Researcher: The target is a bacterial DUF1826 domain-containing protein, with this sequence: MSILHTHDLEGLQEFTTTQDQLALVERDPLKGAEEFFSKLMETPFSVIGQAFKESSLEDIKYILEDDIPTELQKDTFYASWIADIANLCETFCDILGNKSVGIQLGTKRGCRRYHVDNVPMRLLVTYAGKGTEWIHDDVADRQAFENGKPNESILKDPCAVQFISVWDVAIFRGGNKGLLHRTPNSALNGQSILLRLDHENYWEDTLTQSTTVYI

The starting design is a 90-residue minibinder: MLILLQMLFQAIKKIKNGELTAENDDMKVHARRDGNNYYIEIYKDGEKFEFEIIESENSVEVKYGGKTKIFRTMLQALFFIHNLLKDFLQ

The predicted pose of the binder on its target:
């Protein structure tokens, strides 16, 4: 089990050639981030979409324009935020060898239980609030996890819990050897903003799984 | 919520020239296809929403309420419809 630490987004490409479970880039928030997101989080939002490498800036603008209050879109920070998201989409396209990525962004969060992802890789950035909680394999009872036990039975050492810091870029490897992670309680109920990127076929795969459709 | 998006995606993927209805307990999607033109009606809680989708070689056009938006793929167009309506449908 290992963590790949890189100094910049370009270094994340190495993740494709190693057996590391998590890749991290530590980043300071852009100037003005805290004030901007405190205003944005006053109103819950959640968007989904697809962003192409060749048109990522335009795609992200389209995905968000109807959900972000007009006055916040006029803030100069908004353009910087859109550019950061677009850059991350382009970066993840390069890492995956994909032309596009599936995107989820907003105040809604995912699973509170420790889990591994069912995709090969997933990119996460917490722009505001508490970041994704994760634990090393050394402090995880994988047998308890595989048997569906509660979080407190899975976590061997409560003091060893780790969190992805705000604005850090995290790529989690999925599958049977994936690193256990979850949404911490303090990130729920609109108390955080999470960007999640998935491979280009993620949405099509998800949307074909099950539904009640009568023809 | 992804239910509307799933219904739209399934309907668009399965429809041939003619008509198709996809429904569950809460809403109905009626689609008509004529070549590369799709005419979509979404019914929920007594409300009806209408969209026209025109598929071309390299783009997909969505017409709604006298407005037009252009996308690279059908999936992006369906995301747009989903994101647009989620506030009206909760």
């Amino acid at each position: 089990m290992s963590i790949l630490h890189t100094h910049d987004l370009e270094g994340l490409q190495e993740f494709t050639t190693t057996q590391d479970q998590l890749a991290l880039v530590e980043r300071d928030p852009l100037k003005g981030a805290e004030e901007f997101f405190s205003k944005l989080m006053e109103t819950p939002f959640s968007v989904i979409g697809q962003a192409f490498k060749e048109s990522s800036l335009e795609d992200i603008k389209y995905i968000l324009e109807d959900d972000i209050p007009t006055e916040l879109q006029k803030d100069t920070f908004y353009a910087s935020w859109i550019a950061d998201i677009a850059n991350l989409c382009e970066t993840f396209c390069d890492i995956l060898g994909n032309k596009s990525v599936g995107i989820q962004l907003g105040t809604k969060r995912g699973c509170r239980r420790y889990h591994v992802d069912n995709v090969p890789m997933r990119l996460l950035v917490t722009y505001a609030g508490k970041g994704t909680e994760w634990i090393h394999d050394d402090v995880a009872d994988r047998q308890a996890f595989e048997n569906g036990k509660p979080n407190e039975s899975i976590l061997k050492d409560p003091c060893a819990v780790q969190f992805i810091s705000v604005w850090d870029v995290a790529i989690f490897r999925g599958g049977n050897k994936g690193l256990l992670h979850r949404t911490p309680n303090s990130a729920l109920n609109g108390q955080s903003i999470l960007l999640r990127l998935d491979h280009e076929n993620y949405w099509e795969d998800t949307l074909t799984q099950s539904t009640t459709v009568y023809i | 919520m992804l239910i509307l998006l799933q219904m739209l995606f399934q309907a668009i993927k399965k429809i041939k020239n003619g008509e198709l209805t996809a429904e569950n307990d809460d809403m109905k999607v009626h689609a008509r296809r004529d070549g590369n033109n799709y005419y979509i009606e979404i019914y929920k809680d007594g409300e009806k929403f209408e969209f026209e989708i025109i598929e071309s070689e390299n783009s997909v056009e969505v017409k709604y309420g006298g407005k037009t938006k252009i996308f690279r793929t059908m999936l992006q167009a369906l995301f747009f419809i989903h994101n647009l309506l989620k506030d009206f449908l909760q």

Where do they meet?

Modeller: All the structures and outcomes here are computed, and none comes from an experiment. The binder's second helix lies against a target strand, with F79 covering target I48, G49 and Q50, while binder Q76 and N83 hydrogen-bond to the strand's backbone. The binder's first helix rests L2, L5 and F9 on the target helix carrying W203 and L207. Around these patches, binder K69, R72 and K86 form salt bridges with target E65, E54 and D67, respectively.

Researcher: What does F80K do in the second helix?

Modeller: Predicted binding is stronger, and this mutant becomes the current lead. The phenylalanine only grazes target D66, whereas lysine forms a salt bridge with it and hydrogen-bonds to the backbone of target Y62. A flexible, positive side chain probably suits this acidic edge better than an aromatic ring. Binder D87 also loses its close approach to the like-charged target D67.

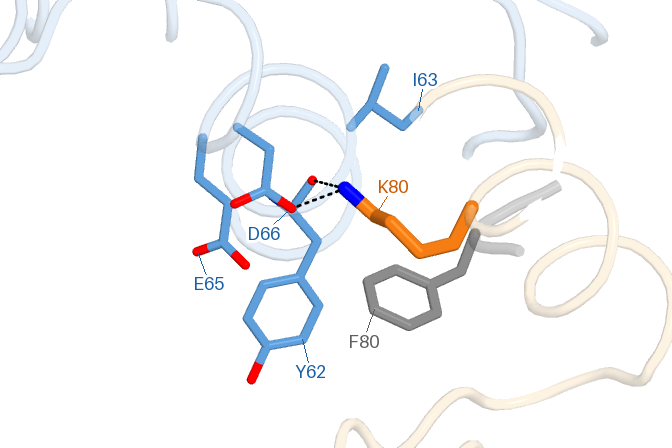
F80K beside target Y62, I63, E65 and D66, with the old side chain gray, the new one orange and target residues blue. Each close-up shows one of several predicted models, with close polar atoms joined by dashes; the description keeps to bonds found in a majority of the models.

Researcher: And T21S/R72S/L84D on top of that?

Modeller: The combination is predicted to weaken binding, so it is dropped. In a binder loop, S72 gives up arginine's salt bridge to target E54, hydrogen bond to S55 and contact with F52. In the second helix, D84 puts a negative charge beside target D66, where leucine sat. Position 21, on the first strand, stays marginal. Both the lost attraction and the new repulsion are plausible causes, but this mutant cannot separate them.

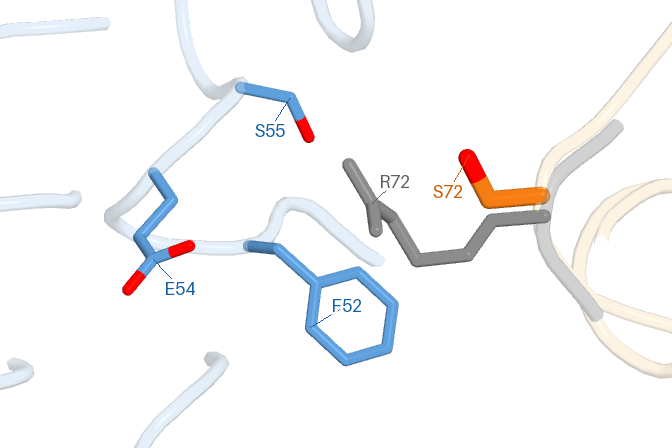
R72S with target F52, E54 and S55.

Researcher: How does F9L fare in the first helix?

Modeller: It is predicted to be harmless, but brings no gain and is not kept. Leucine still meets target L207 while losing the ring's contact with E204. Binder K13 gains a salt bridge to that glutamate, and binder Q10 loses its hydrogen bond to the L207 backbone, so the changes may offset each other.

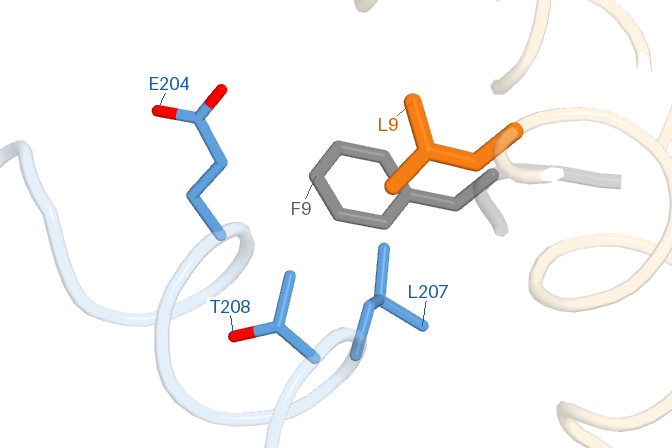
F9L with target E204, L207 and T208.

Researcher: What about T73S, in the loop before the second helix?

Modeller: Predicted binding is about the same, and the current lead keeps threonine. Either residue rests against target F52. Serine adds a hydrogen bond to target Q50, which may earn little because such polar groups can also bond to water.

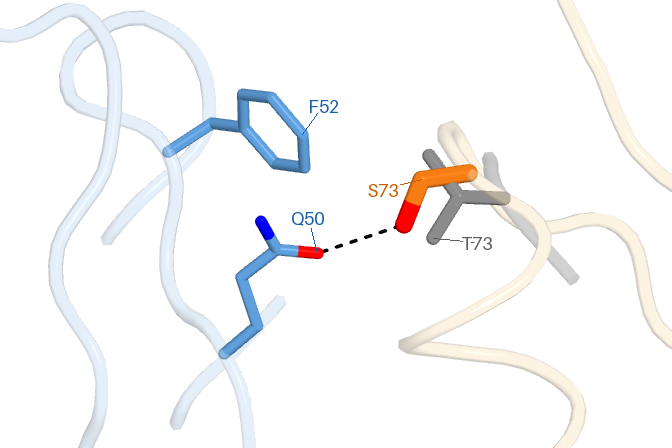
T73S with target Q50 and F52.

Researcher: What happens with M1A/L5F/L84M?

Modeller: These swaps together are predicted to be harmful, and none is kept. In the first helix, F5 reaches target I48 as well as L207. However, A1 loses methionine's faint contact with target K108, and M84 does not hold leucine's place against target D66. New salt bridges appear from binder K13 and K69, so the contacts are mixed and do not clearly explain the decline.

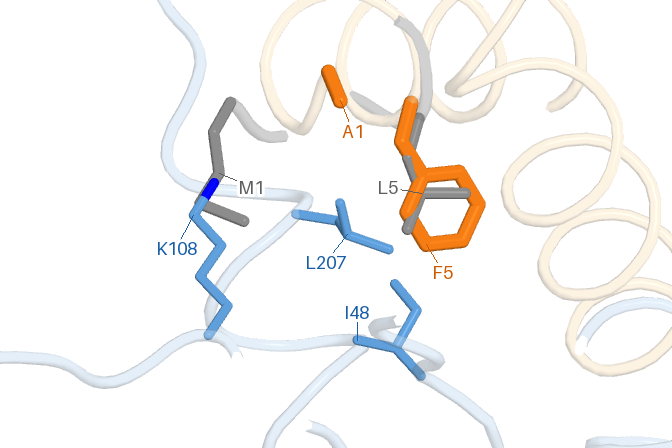
L5F and M1A with target I48, K108 and L207.

Researcher: And Q6I, in the first helix?

Modeller: That swap is predicted to strengthen binding, and it joins F80K in the current lead. Glutamine lies against target L207 and T211, while isoleucine settles against S210 and T212, in the loop beyond the target helix. A compact, branched hydrophobic side chain may fit there without the cost of burying an amide.

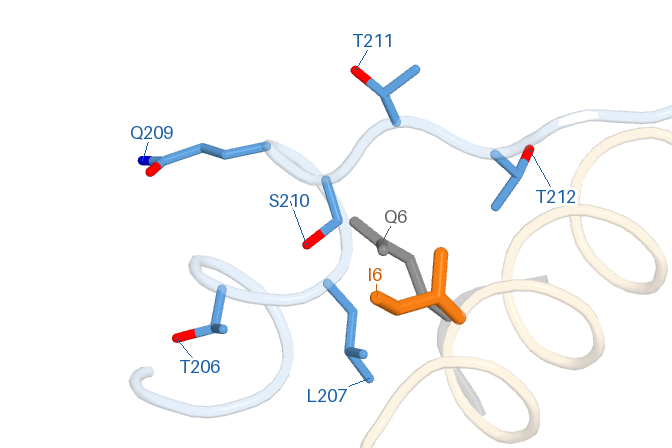
Q6I with target residues including L207, S210, T211 and T212.

Researcher: What comes of K16R/T73S/F88K?

Modeller: This mutant is predicted to be helpful, and all three swaps enter the current lead. S73 again hydrogen-bonds to target Q50 and stays against F52. Binder Q76 gains a hydrogen bond to target D59, while binder H82 eases away from I48. Neither loop position 16 nor helix position 88 has a steady target contact, before or after. Since T73S alone made no difference on an earlier lead, no single swap can take the credit.

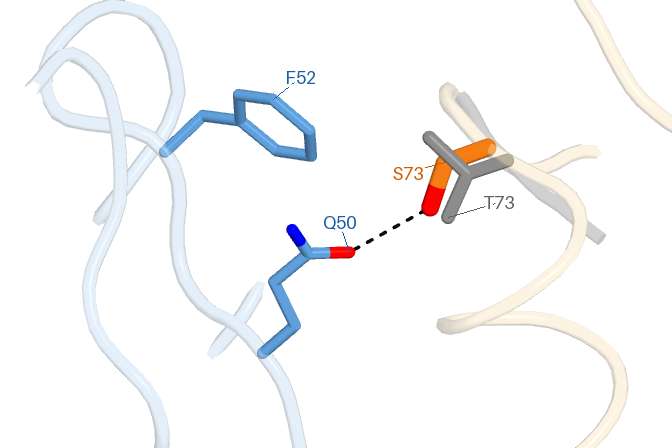
T73S beside target Q50 and F52.

Researcher: What does R72I do by itself?

Modeller: Predicted binding is weaker, so arginine stays. Isoleucine preserves the contact with target F52 but loses S55 and the salt bridge to E54. Binder K86 also loses its hydrogen bond to the backbone of target S46, and new contacts at target Y214 and I215 do not compensate. Together with the mutant containing R72S, this suggests that the position needs arginine's charge or reach.

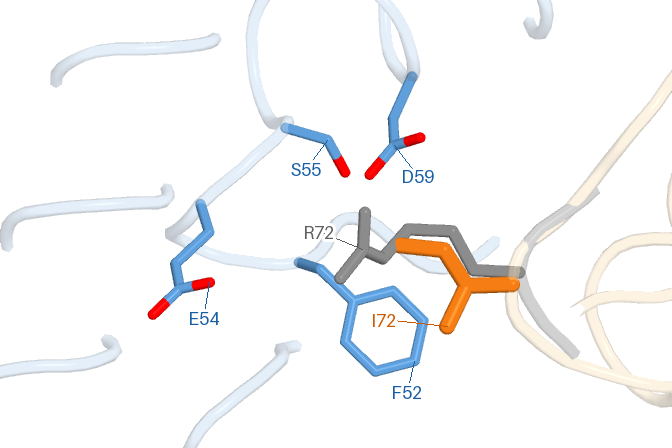
R72I with target F52, E54, S55 and D59.

Researcher: How about L75D, in the second helix?

Modeller: There is little change in predicted binding, and the swap is left out. Leucine only skims target Q50, W203 and L207. Aspartate sits near the like-charged target E204, but the position may be peripheral enough to tolerate that. A new salt bridge from binder K69 to target D66 might also compensate.

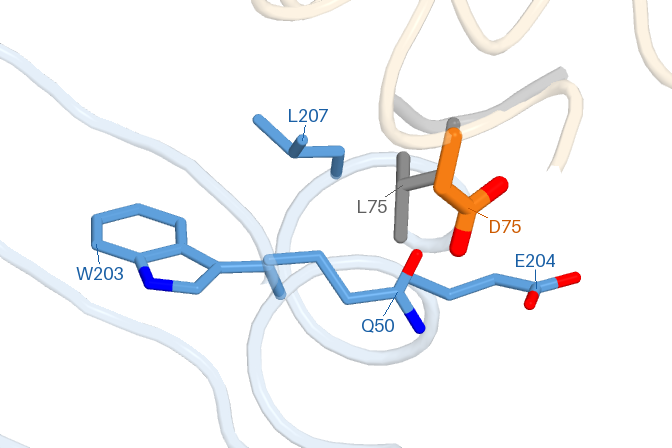
L75D with target Q50, W203, E204 and L207.

Researcher: And A22G, on the first strand?

Modeller: It is predicted to be neutral, so alanine remains. Removing the methyl group turns a contact with target Y214 into a light brush with V213 and Y214. Binder A11 now meets Y214, perhaps making up the difference.

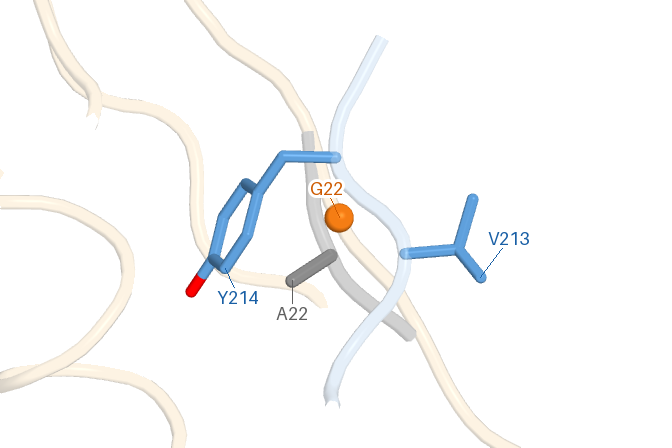
A22G with target V213 and Y214.

Researcher: What is the effect of I54T?

Modeller: Predicted binding is essentially unchanged, and the current lead stands. On the binder's fourth strand, neither isoleucine nor the more polar threonine makes a lasting contact with the target.

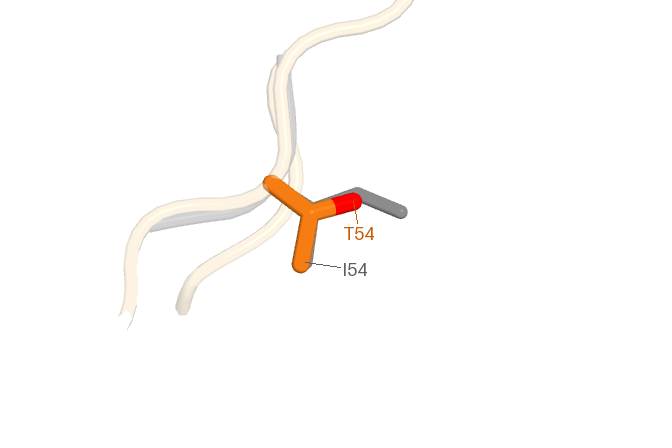
I54T, with no target residue near enough to draw.

Researcher: And of N58D?

Modeller: The swap is predicted to be harmless, with no gain to carry forward. This loop position is off the interface with either residue, which probably explains why an added negative charge is tolerated against an acidic site.

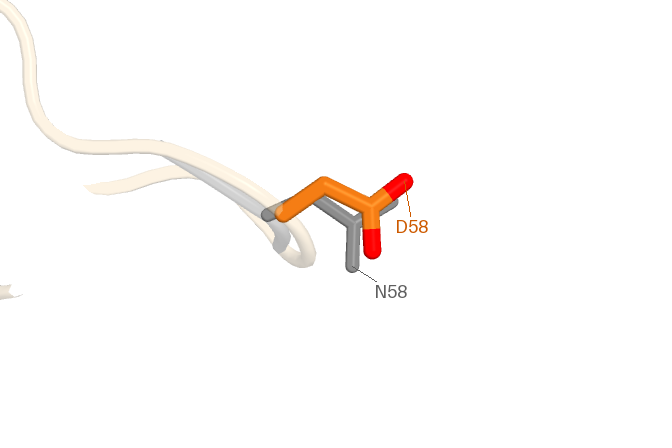
N58D, with no target residue close enough to show.

Researcher: How does F9W/S73G/N83W compare?

Modeller: Predicted binding is far weaker, and the mutant is discarded. W9 keeps the contacts with target E204, L207 and T208, adding a hydrogen bond to T208. G73 loses both target Q50 and F52. W83 touches target V47, I48 and D67 and hydrogen-bonds to D67, but gives up asparagine's bond to the I48 backbone. Binder K86 loses its bond to the target S46 backbone too. A looser loop or excess bulk against the strand could be responsible, though no swap is isolated here.

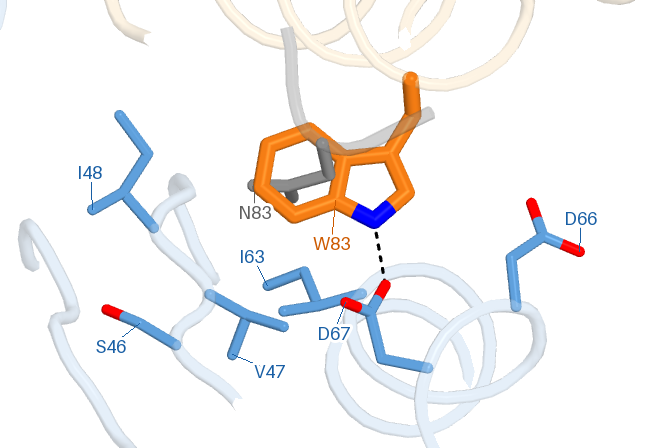
N83W with target residues including S46, V47, I48 and D67.

Researcher: What about K14M/L75D/H82W?

Modeller: Together they leave predicted binding about where it was, and they are not adopted. In the first helix, M14 reaches target I215, where lysine had no steady contact. In the second, W82 sits more fully against target I48 than histidine does, and D75 again lies near target E204. As L75D alone is neutral, the added hydrophobic contacts seem to bring little overall.

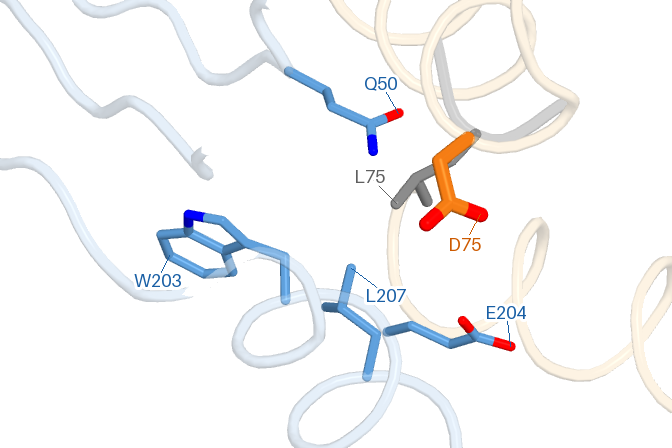
L75D beside target Q50, W203, E204 and L207.

Researcher: What does E23S do on the first strand?

Modeller: It makes no appreciable difference to predicted binding, so glutamate stays. Where E23 only brushes target V213 and Y214, S23 forms a backbone-to-backbone hydrogen bond with Y214. That bond does not use serine's hydroxyl, and holding the end of the target chain may simply be worth little.

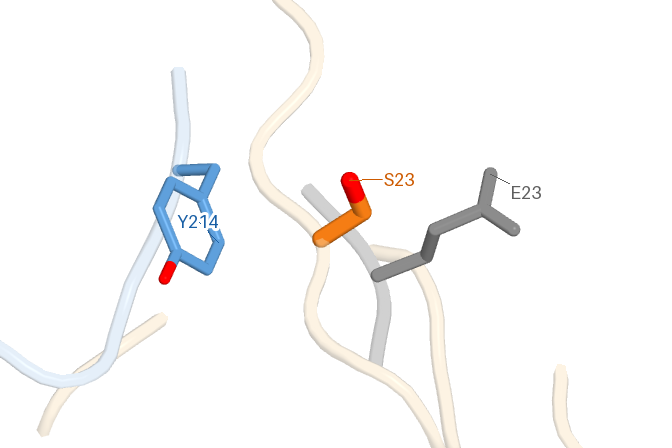
E23S with target Y214.

Researcher: And E23R/F79V/N83Q?

Modeller: Predicted binding is about level with the current lead, which is retained. R23 makes the same backbone bond to target Y214. V79 only grazes target I48 and G49, where phenylalanine covered those residues, Q50 and W203. Q83 trades asparagine's hold on target V47 and I48 for a hydrogen bond to the backbone of I63. Binder L2 and L5 now reach I48, so repacking may cover for the smaller side chain at 79.

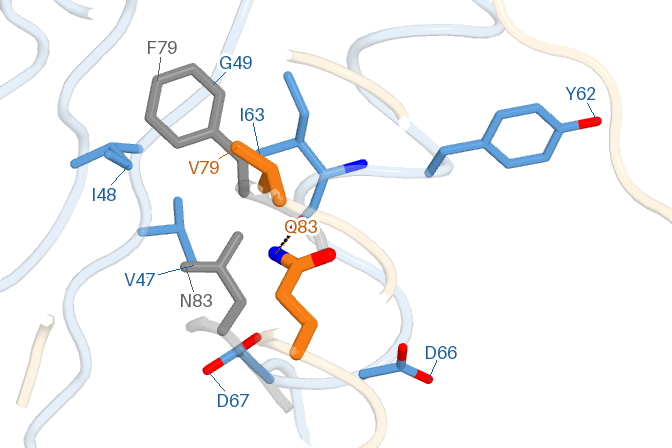
N83Q and F79V with target residues including V47, I48, G49 and I63.

Researcher: How does I70V fare on the sixth strand?

Modeller: It is predicted to be neutral and is not kept. Both side chains make only glancing contact with target Y62, so trimming a carbon probably removes little from the interface.

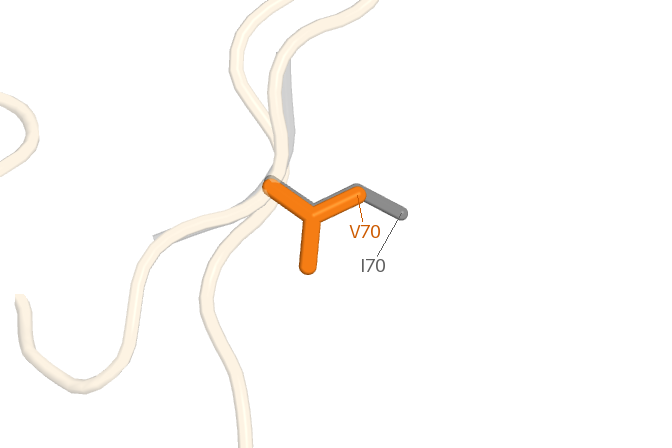
I70V, with no target residue near enough to be drawn.

Researcher: Which design comes out best overall?

Modeller: The one carrying Q6I/K16R/T73S/F80K/F88K. Its predicted binding is far stronger than the starting design's, and its interface is modelled with confidence. Its sequence is: MLILLIMLFQAIKKIRNGELTAENDDMKVHARRDGNNYYIEIYKDGEKFEFEIIESENSVEVKYGGKTKIFRSMLQALFKIHNLLKDKLQ

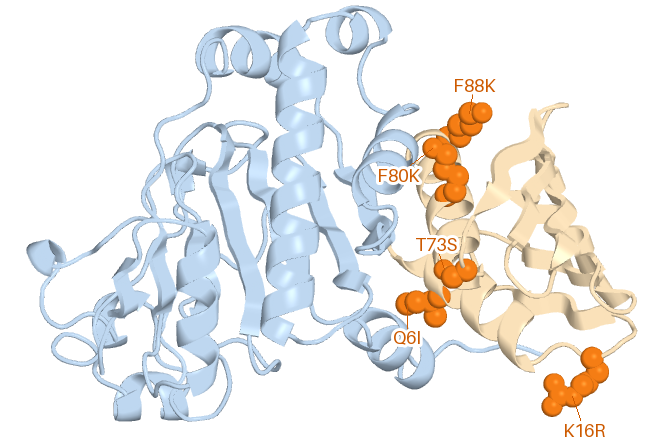
The whole final complex, with the target pale blue, the binder pale orange and side chains that differ from the start as orange spheres.

Researcher: So what does this target want from a binder?

Modeller: The predictions favor long, positive side chains facing the target's acidic residues. The clearest cases are binder K80 against target D66 and binder R72 against target E54, with K69 and K86 making similar pairings. They also favor a hydrophobic face on the first helix: a branched isoleucine at 6 beside target S210, and L2, L5 and F9 over the target's W203 and L207 patch. Leucine serves about as well at 9.

Along the target strand, the favored design uses the amides of binder Q76 and N83 to bond to the backbone, F79 to cover it, and a small hydroxyl side chain at 73 beside target F52. There is some latitude, since valine at 79 and glutamine at 83 are tolerated together alongside E23R.

The predictions argue against trading R72 for an uncharged residue. Less certainly, because the evidence comes from combined swaps, they caution against replacing L84, or combining glycine at 73 with tryptophans at 9 and 83. Extra contacts with target Y214 and I215 bring no evident predicted gain, so matching charge and fit at the main site looks more useful than enlarging the interface.